The target was a bacterial HIT domain-containing protein.

Target sequence: MFTLHSRLEQDTIPVADLGVSRLCMMNDARYPWFILIPRVGGITELYELEQEVLVQVMKESCALAEAMMQAFHGQKMNVAALGNIVPQLHIHHVVRAEGDAAWPAPVWGVGQTEPMGTAQARARIQVLLPELITRLPDLAVA

Starting minibinder sequence: MSEEVEELLNNPSFVKGLKKILKEFANGGDYEVVLKKLKALFKVFGIVLDDEEVAEIFKKLMKKFKGEM

Predicted complex (target, then binder):
Amino acid sequence: MFTLHSRLEQDTIPVADLGVSRLCMMNDARYPWFILIPRVGGITELYELEQEVLVQVMKESCALAEAMMQAFHGQKMNVAALGNIVPQLHIHHVVRAEGDAAWPAPVWGVGQTEPMGTAQARARIQVLLPELITRLPDLAVA
Amino acid sequence: MSEEVEELLNNPSFVKGLKKILKEFANGGDYEVVLKKLKALFKVFGIVLDDEEVAEIFKKLMKKFKGEM
Repeated sequence: MFTLHSRLEQDTIPVADLGVSRLCMMNDARYPWFILIPRVGGITELYELEQEVLVQVMKESCALAEAMMQAFHGQKMNVAALGNIVPQLHIHHVVRAEGDAAWPAPVWGVGQTEPMGTAQARARIQVLLPELITRLPDLAVA
Repeated sequence: MSEEVEELLNNPSFVKGLKKILKEFANGGDYEVVLKKLKALFKVFGIVLDDEEVAEIFKKLMKKFKGEM
């Protein structure tokens, strides 16, 4: 049974369900930052996924990355699965550009989170999802 | 078309997504997939449509954007 970890739920805004992953947005205005969480209970690592599910997760990750780069006009996509604090498998996607708050460092542990208001969060999602819908036919908006 | 939909036609993000979906159909894309995407697009912007509603709006939008595809 799949259940989203409470810290992920607290720190993110729900966006959509994709074919096999849940898509959430980090509540941090500093970066376009989205997280894919494969809807598979009891896993912490990519290699624990069945092969077909793993392939689909990677297709979703690539589609998300392309949509984010198009939507937010980035210079580089950062993709990472860390998990030292929240062990549930979740894959970060962060659009980076020269002059962003942490450039050129990874965003983790740098500066302070800037929470978004409801309107700002909605607007960011409304910029991304039209780009993602055209790439992923199974997208179900939250 | 409803007033609510007409206002969305002034939203750049909605229109960009809409035109891509309409182009997909014009280029031979599957009708049911296109309607599913259109339904999702409207929901992103707060408009929930049933199957009949999205099909009717699709027809009107295809006519409206005929020369842009």

Nothing was measured in the laboratory; all structures and effects on binding were computed predictions.

## Round 1: V44A

Once V44A was made, the predicted interaction with the target was strengthened. In binder helix 3, V44 had rested against target Q126, L129 and V141. Alanine kept the backbone hydrogen bond to Q126 but packed only against L129. The smaller side chain may have let the helix settle more comfortably on the target. The variant became the current lead.

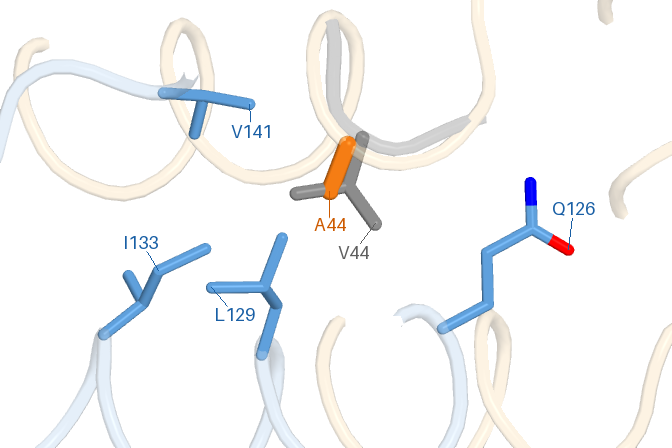
V44A near target Q126, L129, I133 and V141, with the old side chain in gray, the new one in orange and target residues in blue. Dashes in these pictures mark polar contacts in a single prediction; only those that persist from model to model count as bonds in the text.

## Round 2: A44N

A44N probably impaired binding severely, according to the prediction. The binder could no longer be placed reliably on the target, so its new contacts were unknown. A larger, polar amide plausibly fitted poorly where the alanine methyl had met hydrophobic target L129. A44 was retained.

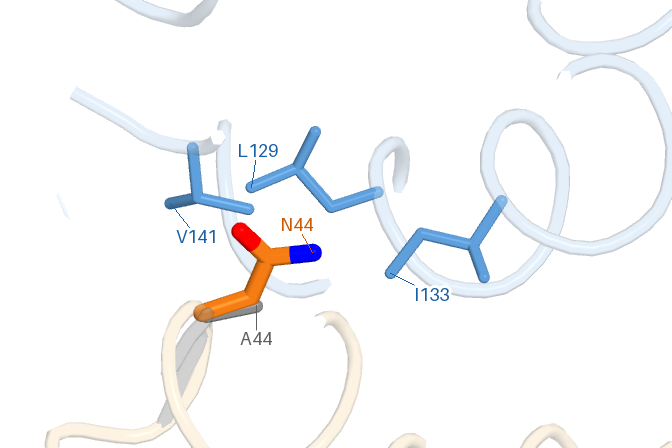
A44N, with the variant overlaid on the earlier pose, near target L129, I133 and V141.

## Round 3: E24Q

With E24Q, predicted binding went up. E24, in binder helix 2, had lacked a stable target contact, whereas glutamine formed a hydrogen bond to the backbone of target T134. Unlike a carboxylate, an amide can donate to a backbone carbonyl, which may explain the gain. Binder K37 lost its packing against target P137, but the mutation was carried forward.

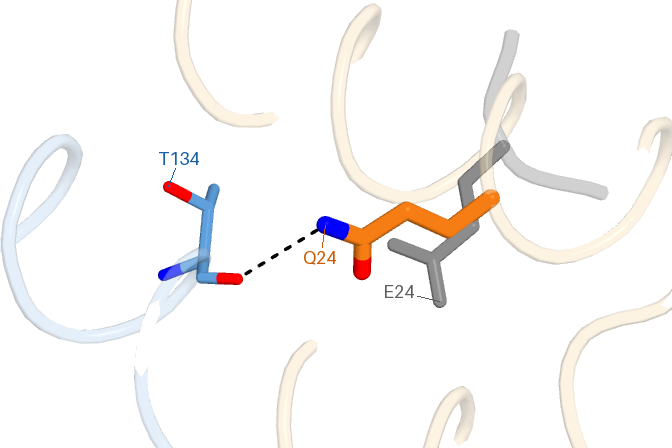
E24Q shown with target T134.

## Round 4: K43W

In short, the prediction for K43W was far worse. K43, in binder helix 3, had lain against target V141 and hydrogen-bonded to its backbone. With tryptophan, no dependable binding arrangement emerged. The rigid, bulky indole presumably could not stand in for a flexible chain tipped with an amine, and lysine was kept.

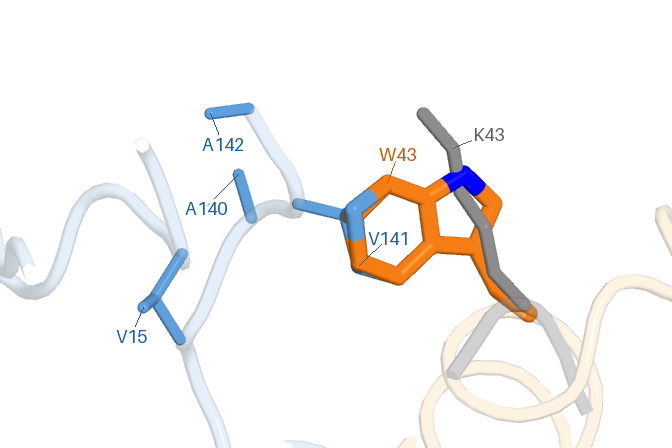
K43W shown with target V15, A140, V141 and A142.

## Round 5: F45N

Introducing F45N gave much looser predicted binding. The ring of F45, in binder helix 3, had covered Q126 and P130 on a target helix. The variant's position on the target was uncertain, possibly because a small polar side chain could not replace that broad nonpolar surface. The current lead was unchanged.

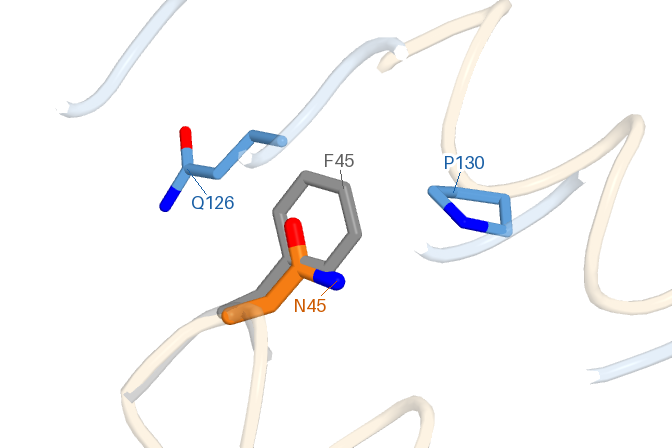
F45N, with the variant superimposed on the earlier pose, beside target Q126 and P130.

## Round 6: K37V

Once K37V was made, the modelled interaction was badly undermined. K37, in binder helix 3, had packed against target I133 and T134 and hydrogen-bonded to the T134 backbone. Valine touched I133 and P137 but no longer engaged T134. Binder Q24 also lost its bond to T134, and binder L41 its contact with I133. The long lysine therefore appeared to secure this end of the target helix, and it stayed.

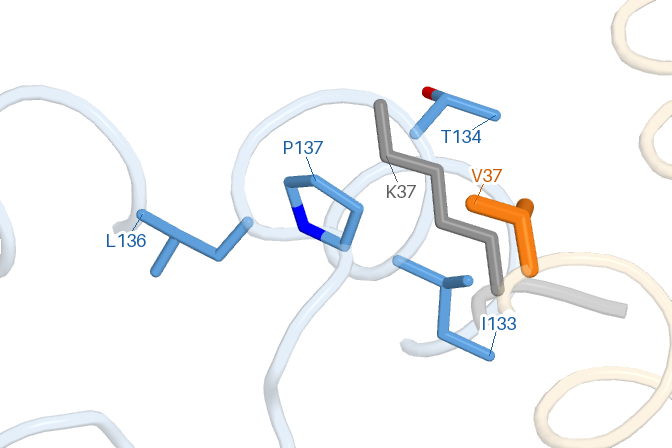
K37V shown with target I133, T134, L136 and P137.

## Round 7: A40I

A40I was predicted to impair binding. A40, in binder helix 3, had sat against target I133, and isoleucine reached target L139 as well. However, binder V33 lost contact with target P137, and binder K43 lost its hydrogen bond to target V141. The added bulk seemed to displace neighbouring interactions worth more than the new packing, and the mutation was dropped.

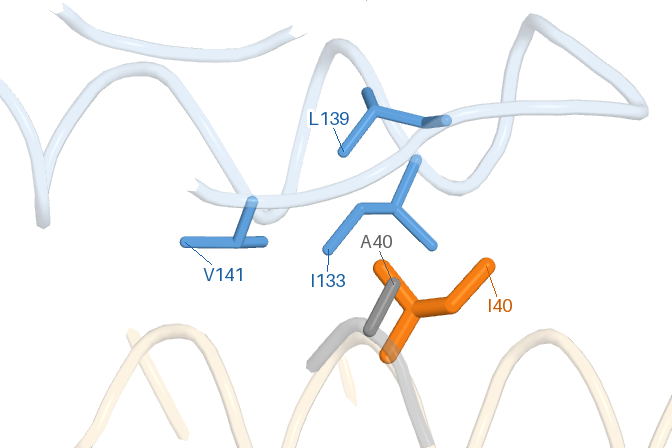
A40I shown with target I133, L139 and V141.

## Round 8: K43S

With K43S, computed binding went down sharply. Both the packing and the hydrogen bond to target V141 disappeared, and serine bonded instead to the backbone of target A71, suggesting that the binder had shifted. Contacts from binder V33 to target P137 and from binder L41 to target I133 were also lost. Serine was probably too short to do the lysine's job, and K43 remained.

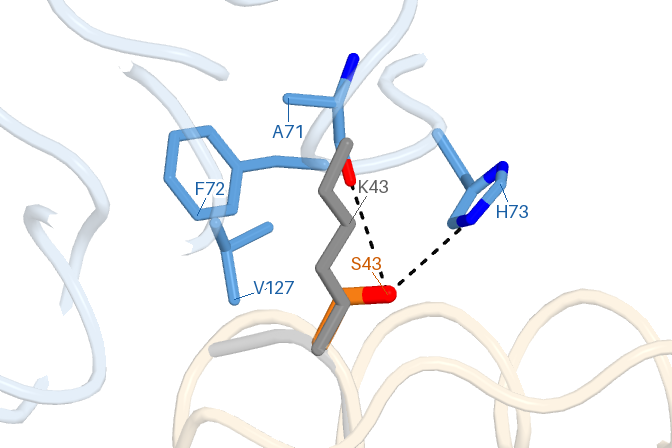
K43S, with the old binder overlaid on the new pose, near target A71, F72, H73 and V127.

## Round 9: F45M

Put briefly, F45M was far worse in the prediction. Whereas phenylalanine had rested on target Q126 and P130, the methionine variant had no well-defined placement. Methionine is nonpolar but flexible, so hydrophobicity alone appeared insufficient and the flat ring seemed to matter. F45 was kept.

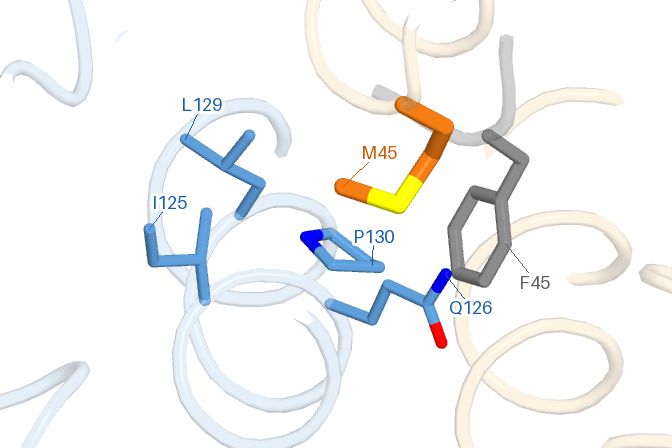
F45M shown with target I125, Q126, L129 and P130.

## Round 10: L41F

Introducing L41F led to much looser modelled binding. L41, in binder helix 3, had fitted against target P130 and I133. No trustworthy complex was obtained with phenylalanine, whose larger ring may have crowded the space between the binder and target helices. The current lead kept its leucine.

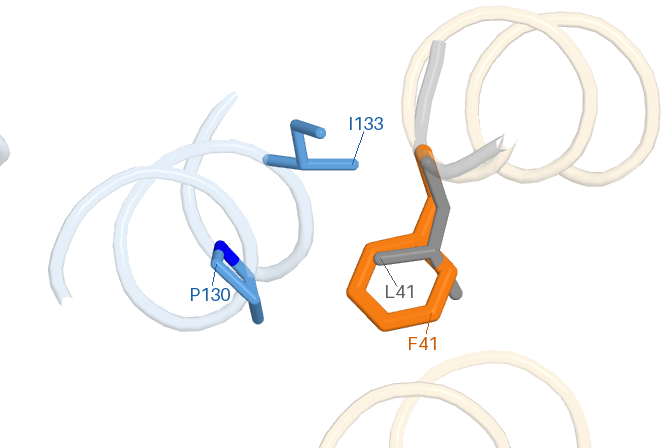
L41F, with the variant placed on the earlier pose, near target P130 and I133.

## Round 11: G46D

Once G46D was made, the computed interaction was strengthened. G46, in the binder loop after helix 3, had made no lasting target contact. Aspartate only grazed target R122 and Q126, and binder L41 lost its packing against target I133. A negative charge near R122 may have helped, although such marginal contacts did not establish the cause. G46D joined V44A and E24Q in the current lead.

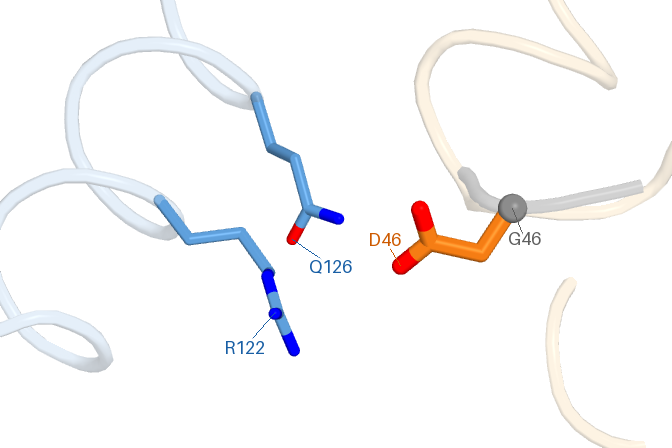
G46D shown with target R122 and Q126.

## Round 12: S13H

S13H probably made little difference to binding, as modelled. S13, in binder helix 2, had brushed target Q126, V127 and P130, whereas histidine packed against V127. Binder L41 regained target I133, and the backbone of binder A44 formed a hydrogen bond to target R122. These additions brought no evident benefit, and the mutation was not adopted.

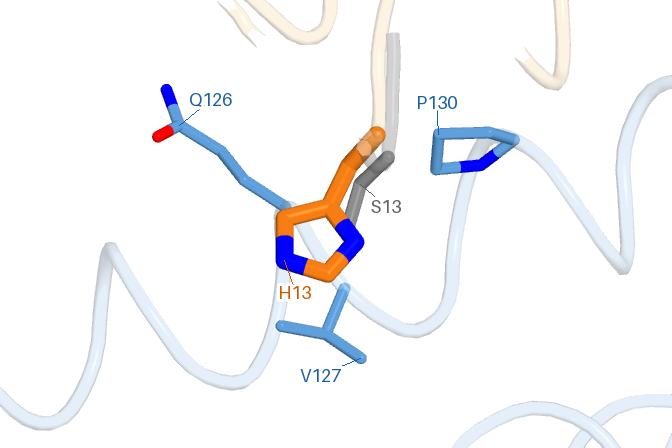
S13H shown with target Q126, V127 and P130.

## Round 13: G17A

With G17A, predicted binding stayed roughly level. G17, in binder helix 2, had only skimmed target P130 and T134. The new methyl rested on P130, and binder K36 gained packing against target D138. Meanwhile, binder K20 lost its salt bridge to target E131, and binder K37 its packing against T134. The gains and losses may have cancelled, and glycine remained.

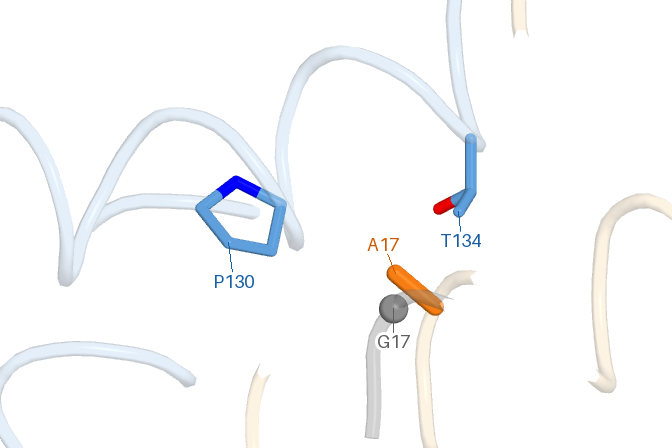
G17A shown with target P130 and T134.

## Round 14: F45Q

The computed verdict on F45Q was far worse. The variant could not be positioned with any certainty. Glutamine is longer than asparagine, but it apparently came no closer to replacing the ring that lay over target Q126 and P130. The current lead stood.

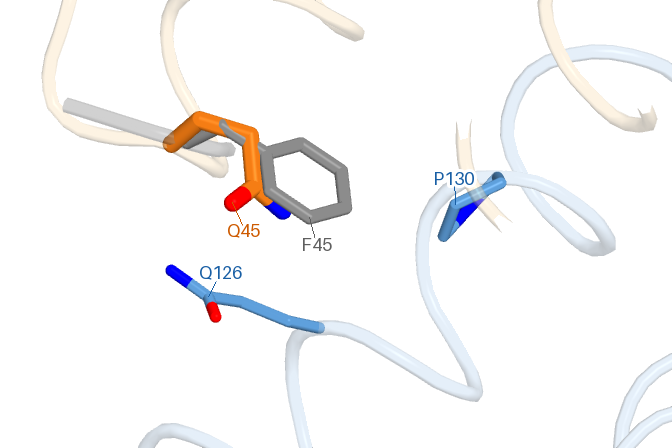
F45Q, with the variant overlaid on the earlier pose, beside target Q126 and P130.

## Round 15: K43L

Introducing K43L produced much looser predicted binding. Leucine made no persistent target contact, forfeiting the lysine's hold on target V141. Together with the tryptophan and serine results, this suggested that the position needed both flexible reach and a hydrogen-bonding tip. K43 was again retained.

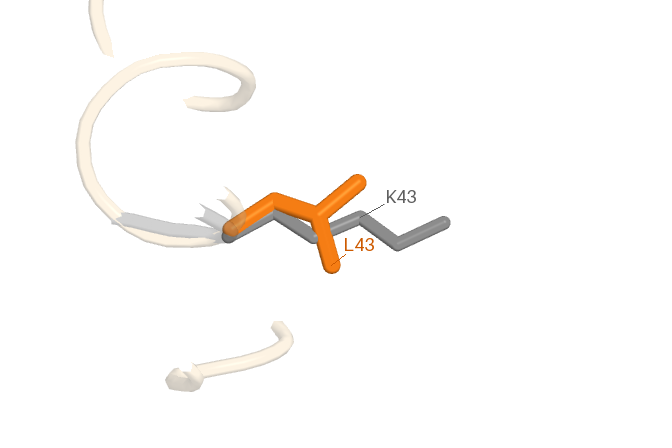
K43L, with the old binder superimposed on the new pose and no target residue near enough to be drawn.

## Round 16: F45Y

Once F45Y was made, the predicted interaction was weakened. Tyrosine preserved the packing against target Q126 and P130 and added a hydrogen bond to the Q126 backbone, while binder L41 recovered target I133. These contacts did not explain the decline, though partly burying a hydroxyl may have carried a cost. The penalty was smaller than for the nonaromatic replacements, consistent with a preference for a ring. Phenylalanine stayed.

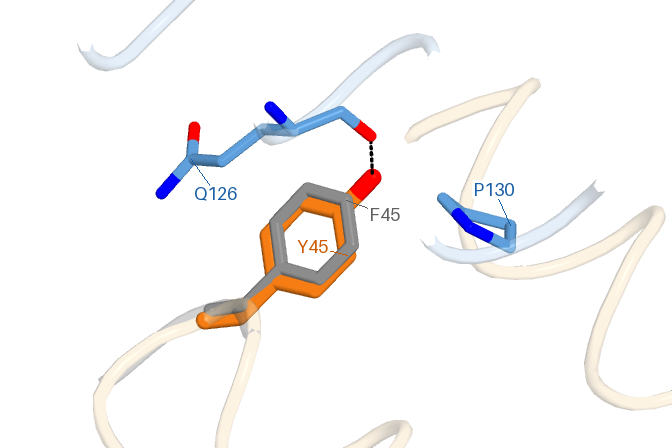
F45Y shown with target Q126 and P130.

## Round 17: V33T

V33T was predicted to make essentially no difference to binding. At this position in binder helix 3, threonine lay against target P137 just as valine had. The two side chains are similar in shape, so the contact seemed tolerant of added polarity. The mutation was not carried forward.

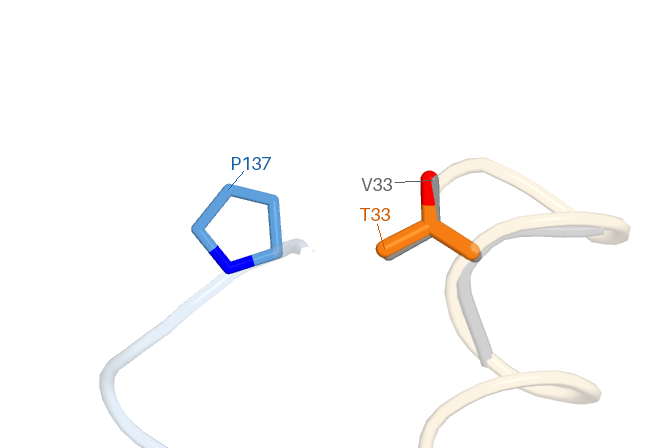
V33T shown with target P137.

## Final design and target preferences

The best design combined E24Q, V44A and G46D. It was predicted to bind far better than the starting design, and its interface was modelled with confidence.

Final sequence: MSEEVEELLNNPSFVKGLKKILKQFANGGDYEVVLKKLKALFKAFDIVLDDEEVAEIFKKLMKKFKGEM

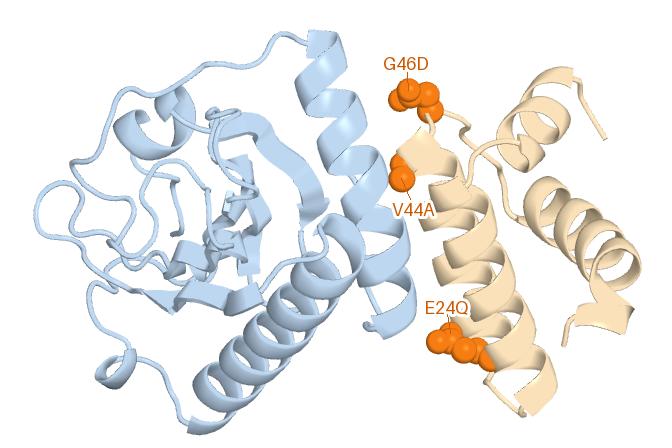
The whole final complex, with the target in pale blue, the binder in pale orange and the side chains that differ from the start as orange spheres.

The predictions favored a closely fitted face of binder helix 3 against target Q126, L129, P130 and I133. This meant small alanines at binder positions 40 and 44, leucine at 41 and phenylalanine at 45. On either side, long hydrogen-bond donors engaged the target backbone: binder K37 and Q24 at T134, and binder K43 at V141. Aspartate was favored over glycine at binder position 46, near target R122. Salt bridges ran from binder K16 and K20 to target E131 and from binder K36 to target D138, although these lysines were never mutated. Binder positions 13, 17 and 33 each tolerated the one substitution tried.

The predictions argued against adding bulk at binder positions 40, 41 or 44, replacing the lysines at 37 or 43, and removing or hydroxylating the ring at 45. Extra contacts alone did not reliably improve predicted binding, which was best served by a snug nonpolar centre flanked by side chains long enough to hydrogen-bond to the target backbone.